The target is a PqqD family protein from Streptomyces.

Target sequence: MFYRISEDLVWIAEEGEVRMYDAASGEFRTLNSTAAEVWPLLAEGATTEAICTEMARRYAPEDPDWGAQVAQDVRTFLAGLAEEGIVTEEEQSVAAEGAS

Starting nanobody, numbered sequentially along the chain: QVQLVETGGGLVQAGGSLRLSCAASGRHFSYYTIAWFRQAPGTEREFVALIDWDGKTEYADSVKGRFVISRDNDKNMAYLQMNSLKSEDTAIYYCGARLLNLFYSPEQLRKSLYWGQGTQVTVSS

Predicted complex (target, then binder):
């Protein structure tokens, strides 16, 4: 599973922020702090599992129970972006196994 | 997970002050954004104030200048100092926690906080 950015979203990542314009709604939005750390991973096509693993590594090194909590809250954040139409949840594509 | 207990509610006269406390159990309290919401009968929980894990604060317009949110990470505590109380401030006050700043909007924050049980604040004239 991974998230694909909406075709209607224009964004710039700069100085710990992600500034967004959603052409479909005409709204401007800004992610900052930890949310702005998640966004580049998503934008590079990382799977949900890979994003969660990386964030747990950053904030919960050597503490698996805490890492699981970080991972769960990252998943909740990503689902929230999908509910807003900013991203779309997709299944792992067959292209990862040699069909692109 | 993080568990929260609100204390300090009660009956107070209009114009008075009250301080609510939010005690957190569990490790890593300093990594949470803490928010206060309130709920009057027949309404949804209304945002009151937050203090993020970086220490930055935000307030609802209806309470700016009267309420002050703070935290003490060493004691696993957050506080809401409520001054110049009005009858409109009567509600059940809930503290909530959200890991880091992993939220997008006030609506998402309300849906995704870990909540305490609430404490009643009643402002009499």
């Amino acid at each position: 599973m991974f998230y694909r950015i909406s075709e209607d979203l224009v964004w710039i990542a700069e100085e710990g922020e992600v500034r967004m314009y959603d052409a479909a709604s005409g709204e401007f939005r800004t992610l900052n702090s930890t949310a702005a750390e998640v966004w580049p991973l998503l934008a590079e096509g990382a799977t949900t599992e890979a994003i969660c693993t990386e964030m747990a590594r950053r904030y919960a090194p050597e503490d698996p129970d805490w890492g699981a909590q970080v991972a769960q809250d990252v998943r909740t954040f990503l689902a929230g972006l999908a509910e807003e139409g900013i991203v779309t949840e997709e299944e792992q594509s067959v292209a990862a196994e040699g069909a692109s | 997970q993080v568990q929260l207990v609100e204390t300090g509610g009660g009956l107070v006269q209009a114009g008075g002050s009250l301080r609510l406390s939010c005690a957190a159990s569990g490790r890593h309290f300093s990594y949470y954004t803490i928010a206060w919401f309130r709920q009057a009968p027949g309404t949804e929980r209304e945002f009151v104030a937050l203090i993020d894990w970086d220490g930055k604060t935000e307030y609802a317009d209806s309470v700016k200048g009267r309420f002050v949110i703070s935290r003490d990470n060493d004691k696993n505590m957050a506080y809401l100092q409520m001054n110049s109380l009005k009858s409109e401030d009567t509600a059940i006050y809930y503290c909530g926690a959200r890991l880091l700043n992993l939220f997008y909007s006030p609506e998402q924050l309300r849906k995704s906080l870990y909540w305490g049980q609430g404490t009643q604040v009643t402002v009499s004239s």

All the structures and shifts in binding that follow came from computation, not from measurement.

## Leu100 to valine

We began in the binder's CDR3 with L100V, and predicted affinity decreased sharply. Leu100 had rested against the target's Thr34 and Tyr59; with valine, no reliable complex emerged. Valine is shorter and branches near the backbone, so it may have failed to reach those residues.

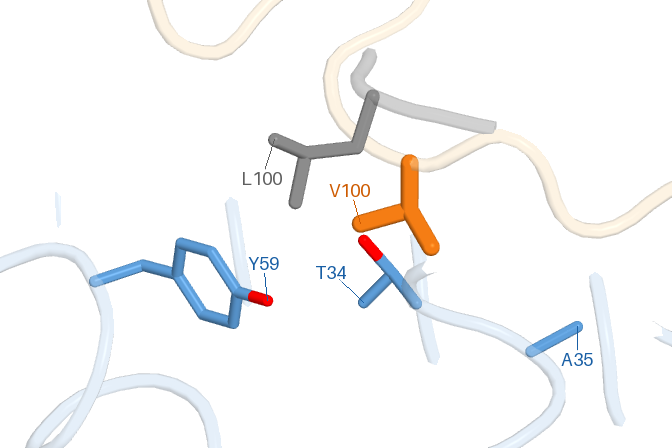
L100V near Thr34, Ala35 and Tyr59, with the old side chain gray, the new one orange and target residues blue. Throughout, dashed lines are the polar contacts of just the one model drawn; the text follows the consensus of the predictions, so the two can differ.

## Tyr31 and Tyr114

Y31F + Y114F ranked lower than the parent. Tyr31, in CDR1, had leaned on the target's Trp66, while Tyr114, in CDR3, hydrogen-bonded to its Gln69 and Asp73. The variant's placement was uncertain. Losing the hydroxyl at 114 was a plausible cause, but neither change was tested alone.

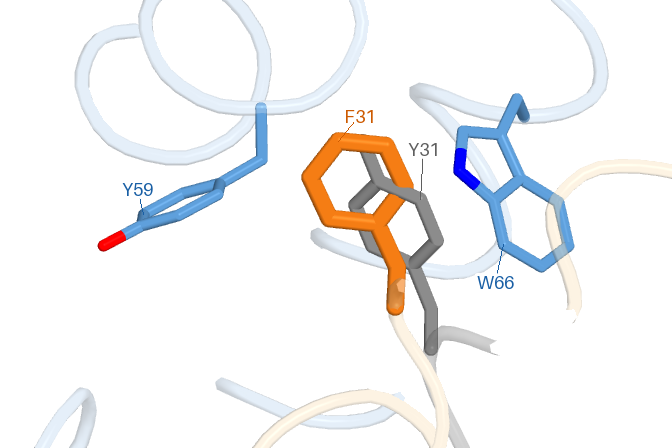
Y31F beside the target's Tyr59 and Trp66.

## Arg110 to proline

R110P was predicted to be harmful. Arg110, in CDR3, had no lasting contact with the target, yet the variant could not be docked convincingly. Contacts didn't explain this; perhaps proline constrained the loop's backbone.

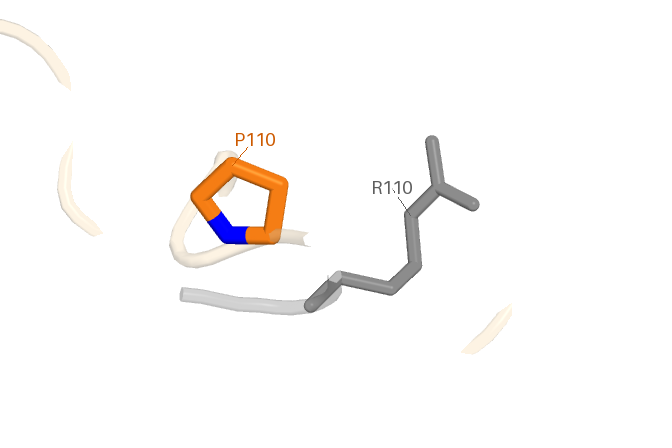
R110P, with no target residue near enough to draw.

## Tyr32 and Ser112

With Y32W + S112H, predicted affinity decreased. The binder's Tyr32, in CDR1, had lain against the target's Trp66, and Ser112, in CDR3, only grazed the target's Thr76. Both replacements were bulkier, and either might have crowded the interface, but the modelled complex was too uncertain to tell.

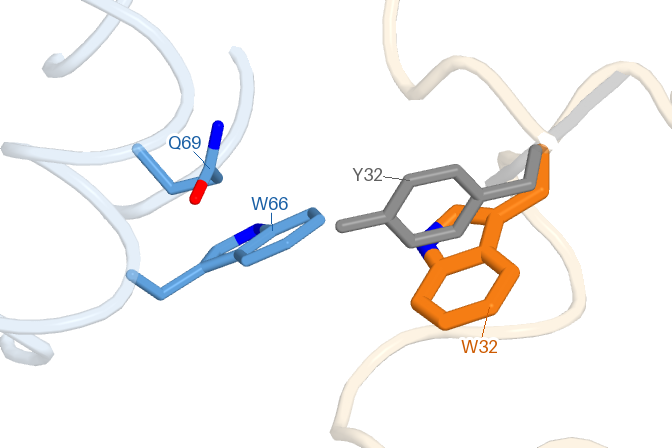
Y32W overlaid on the parent's pose, near the target's Trp66 and Gln69.

## Lys111 to glycine

K111G increased predicted affinity and became the parent. This CDR3 lysine had merely brushed the target's Glu83, and the glycine just skimmed its Thr76.

The real difference lay elsewhere, because the binder moved. In CDR2, Asp52 gained a hydrogen bond to the target's Asn32, and Trp53 left the target's Tyr59 to rest against Ser33. The binder's Arg98 lost its hydrogen bond to the backbone of the target's Asp73. Glycine's flexibility may have let the loop settle differently.

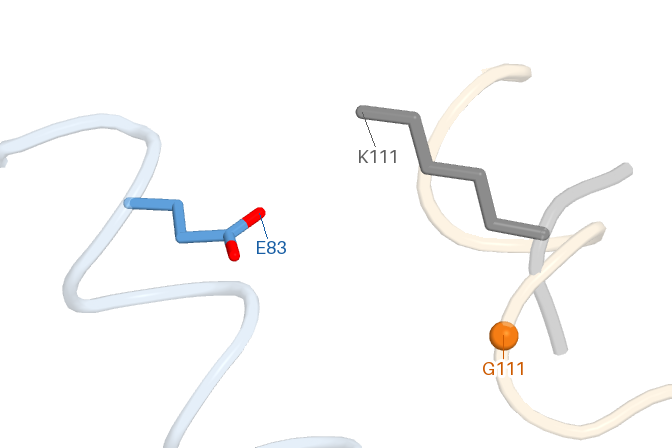
K111G near the target's Glu83.

## Phe103 to glycine

F103G ranked far lower. Phe103, in CDR3, had paired backbone to backbone with the target's Thr30 and lain along Thr30, Leu31 and Asn32. The variant had no dependable pose. Glycine can still form backbone hydrogen bonds, so the side chain probably mattered for covering this stretch or holding the loop against it.

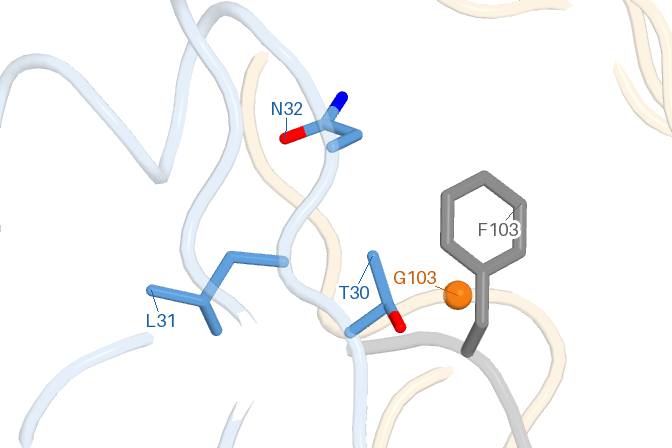
F103G beside the target's Thr30, Leu31 and Asn32.

## Leu100 and Tyr114

L100Y + Y114R was predicted to be very harmful. In the parent, Leu100 now sat among the target's Thr34, Ala35, Val38, Asp73, Val74 and Phe77, a largely nonpolar patch between helices, and Tyr114 hydrogen-bonded to the target's Gln69. No trustworthy arrangement survived. Burying a hydroxyl at 100 could have been costly, though the arginine may equally have been responsible.

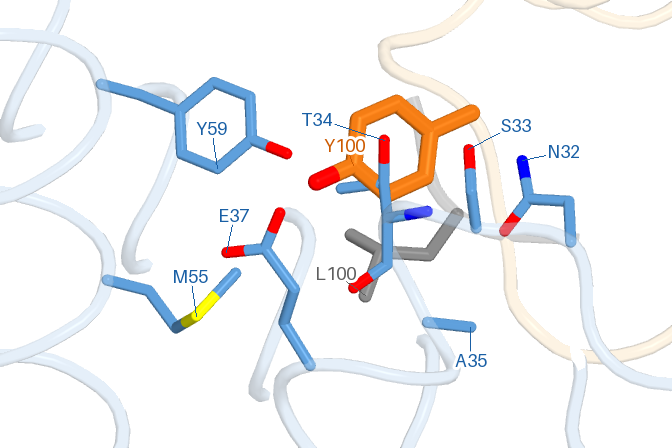
L100Y overlaid on the parent's pose, with target residues including Thr34, Ala35, Met55 and Tyr59.

## Leu99 and Leu100

For L99D + L100F, predicted affinity increased greatly, and this variant took over as the parent. Leu99 had touched the target's Thr34, Val70 and Asp73, with a backbone hydrogen bond to Asn32. Asp99 instead hydrogen-bonded to the target's Trp66 and rested against it. Phe100 kept the target's Thr34, Asp73 and Val74, gave up Ala35, Val38 and Phe77, and reached Met55, Tyr59 and Val70. A large nonpolar ring seemed well suited to those neighbors.

The pose moved again. The binder's Arg98 formed a salt bridge with the target's Asp73, and Asp54 and Lys56 hydrogen-bonded to its Ser33, while the binder's Trp53 and Asn101 each lost a hydrogen bond. We couldn't divide the credit between the two changes.

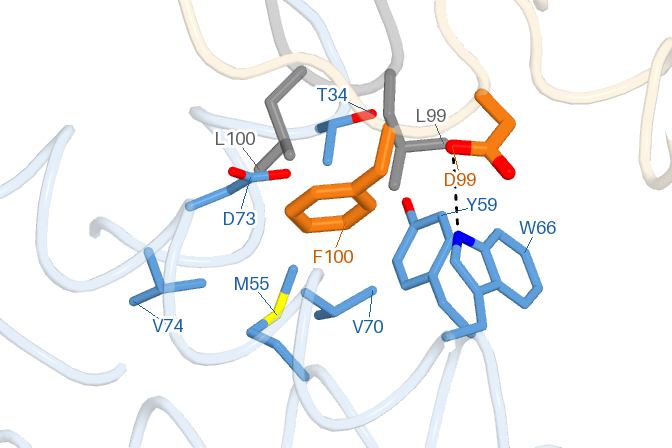
L99D + L100F, with the old binder overlaid on the new pose, among the target's Thr34, Met55, Tyr59, Trp66, Val70, Asp73 and Val74.

## Leu102 to valine

L102V brought a large decrease in predicted affinity. Leu102, in CDR3, had nestled against the target's Thr34, Ala35, Val74 and Phe77, and the variant found no clear binding mode. Valine is also hydrophobic, so reach and shape were the likely problem.

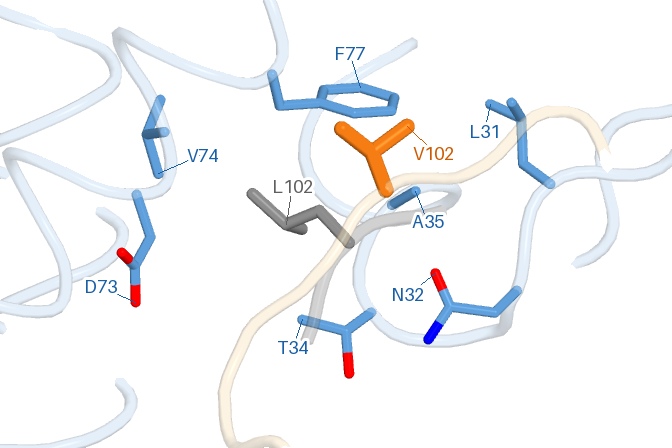
L102V overlaid on the parent's pose, near the target's Thr34, Ala35, Val74 and Phe77.

## Phe100 to valine

F100V ranked far below the parent. The binder's ring had spanned the target's helices, from Thr34 across to Met55, Tyr59, Val70 and Val74. As when it replaced leucine, valine left the complex unresolved, presumably because it filled too little of this space.

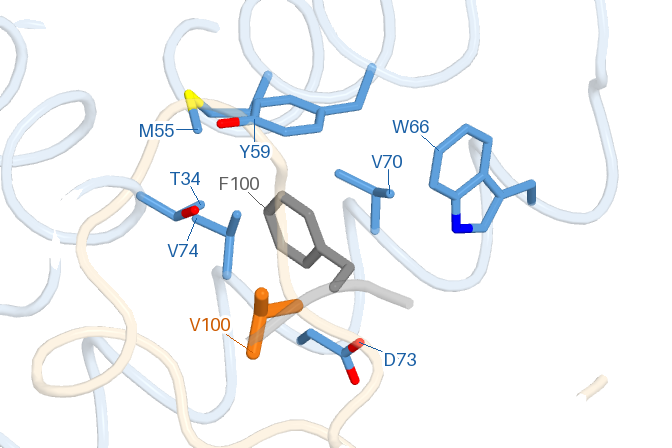
F100V overlaid on the parent's pose, among target residues including Thr34, Met55, Tyr59 and Val74.

## Arg98 and Asp99

R98A + D99F was predicted to be harmless, ranking about level, and the parent stayed. Alanine gave up the salt bridge to the target's Asp73. Phe99 lost the hydrogen bond to the target's Trp66 but spread over Thr34, Tyr59, Trp66, Val70 and Asp73, with backbone hydrogen bonds to Asn32 and Thr34. As the pose shifted, the binder's Asp52, Trp53 and Asp54 lost hydrogen bonds. The added nonpolar contact may have offset the polar losses.

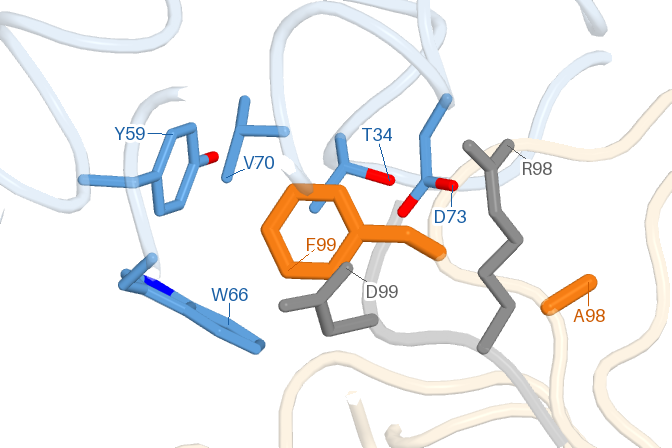
R98A + D99F, with the old binder overlaid on the new pose, near the target's Thr34, Tyr59, Trp66, Val70 and Asp73.

## Trp53 and Asp99

W53K + D99F was predicted to do considerable harm. Trp53, in CDR2, had hydrogen-bonded to the target's Thr34; lysine lay against its Tyr59 instead. Phe99 touched the target's Tyr59, Trp66 and Val70 without aspartate's hydrogen bond, and the binder's Tyr31 lost contact with Tyr59 and Trp66. Since D99F had just been tolerated, suspicion fell on the lysine, although Phe99 might have needed Ala98 beside it.

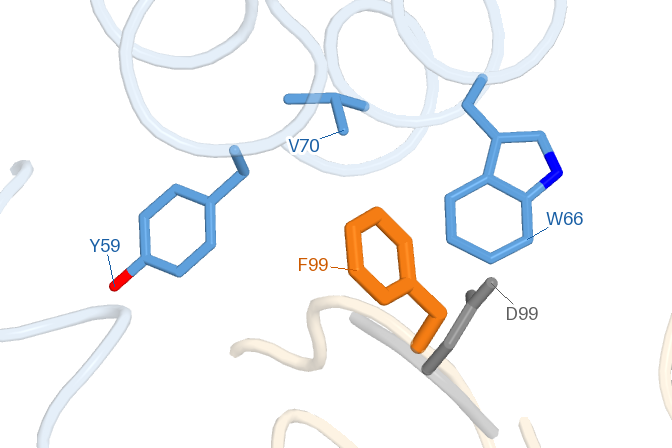
D99F near the target's Tyr59, Trp66 and Val70.

## Asp54 to glutamate

With D54E, predicted affinity fell steeply. Asp54, in CDR2, had hydrogen-bonded to the target's Ser33, and the variant could not be placed reliably. The charge was unchanged, which suggested that one extra methylene upset the geometry of the bond or the loop.

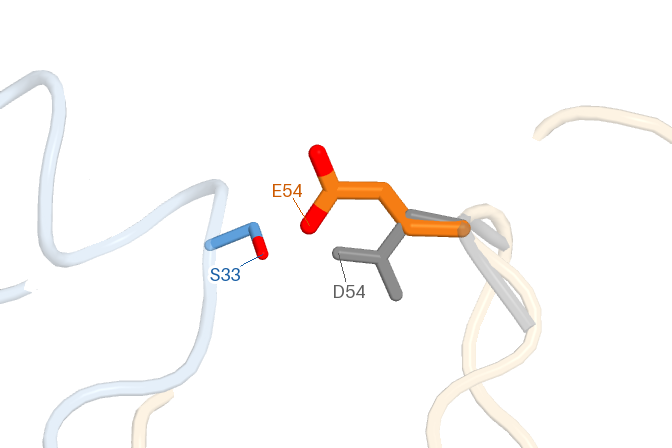
D54E overlaid on the parent's pose, beside the target's Ser33.

## Position 110 revisited

R110P, now on the current parent, ranked much lower. Again the binder's Arg110 had no persistent target contact, and again the proline variant lacked a credible pose. An effect on CDR3's shape remained the likeliest reading.

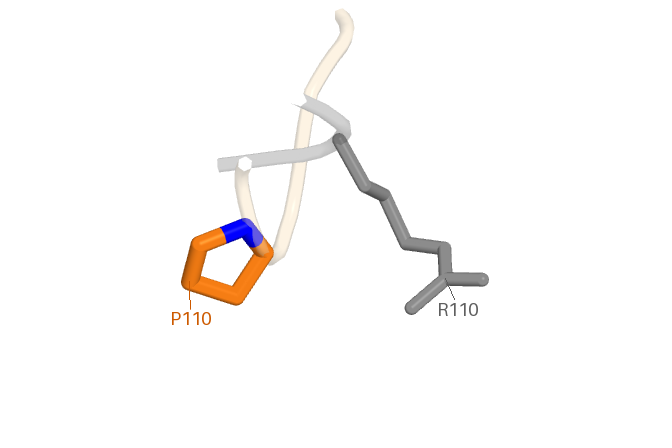
R110P, with no target residue within drawing distance.

## Phe103 to isoleucine

F103I decreased predicted affinity substantially. Isoleucine kept phenylalanine's backbone hydrogen bonds and contact with the target's Asn32, so local contacts didn't explain the drop. Farther away, the binder's Tyr104 gained contacts, but its Lys56 and Asp99 lost their hydrogen bonds to the target's Ser33 and Trp66, and Phe100 parted from the target's Met55. Taken with the glycine result, this hinted that the ring helped position the loop.

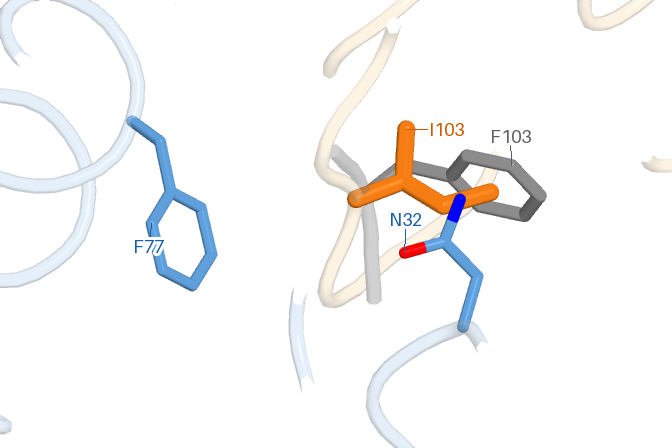
F103I near the target's Asn32 and Phe77.

## Phe100 and Gln108

F100V + Q108N also ranked far lower, with no well-defined complex. The binder's Phe100 had filled the space between the target's helices, whereas Gln108, in CDR3, had no regular contact. F100V alone had already caused a large drop, so we learned little about Q108N.

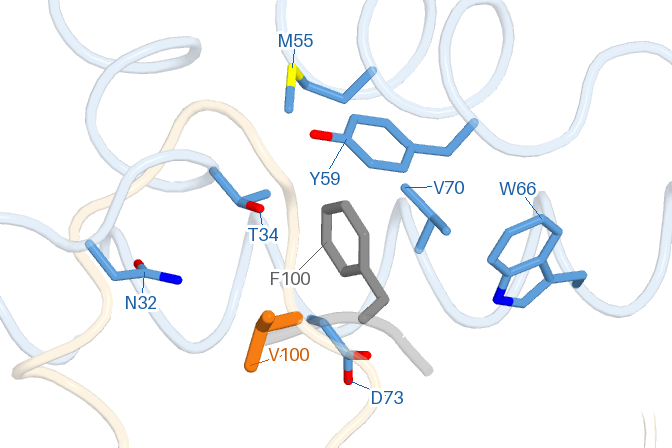
F100V overlaid on the parent's pose, near target residues including Thr34, Met55, Tyr59 and Val70.

## Tyr104 to lysine

Y104K was predicted to be strongly harmful. Tyr104, in CDR3, had lain against the target's Arg29, Leu31 and Leu81, and the variant's position was left in doubt. Lysine removed the ring and would have put a positive charge near arginine and leucines, probably a poor match.

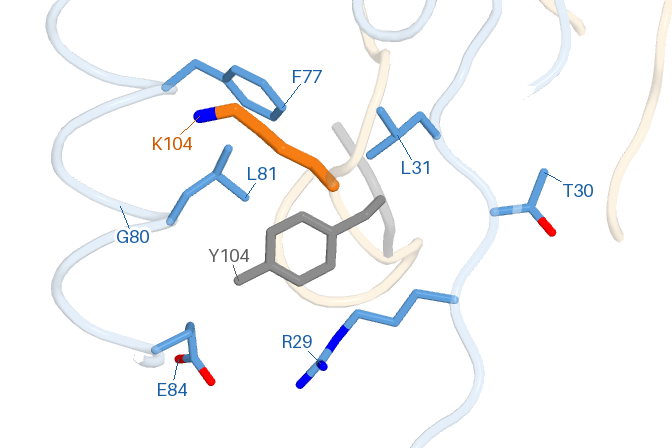
Y104K overlaid on the parent's pose, near target residues including Arg29, Leu31, Leu81 and Glu84.

## What this target wants

The best design carried L99D + L100F + K111G and ranked far above the start, with a confidently predicted interface.

Final sequence: QVQLVETGGGLVQAGGSLRLSCAASGRHFSYYTIAWFRQAPGTEREFVALIDWDGKTEYADSVKGRFVISRDNDKNMAYLQMNSLKSEDTAIYYCGARDFNLFYSPEQLRGSLYWGQGTQVTVSS

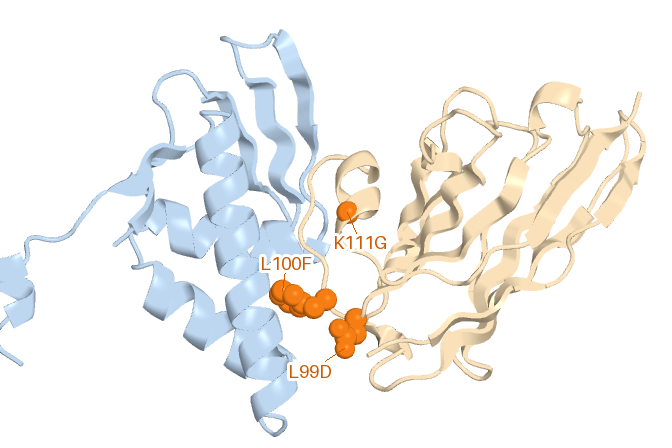
The final complex, with the target pale blue, the binder pale orange and side chains that differ from the start as orange spheres.

The predictions favored a CDR3 built around large hydrophobic side chains: Phe100 between the target's Thr34, Met55, Tyr59, Val70 and Val74; Leu102 against its Ala35 and Phe77; Phe103 along its Asn32; and Tyr104 over its Arg29, Leu31 and Leu81.

Around that core, they favored closely fitted polar contacts from CDR2 to the target's Asn32, Ser33 and Thr34, particularly the short aspartate at binder position 54, and probably Trp53. The binder's Arg98 and Asp99 engaged the target's Asp73 and Trp66, but alanine and phenylalanine together served about as well. Glycine at 111 was favored despite scarcely meeting the target.

The changes to avoid, by these predictions, were valine at binder position 100 or 102, glycine or isoleucine at 103, lysine at 104, glutamate at 54 and proline at 110.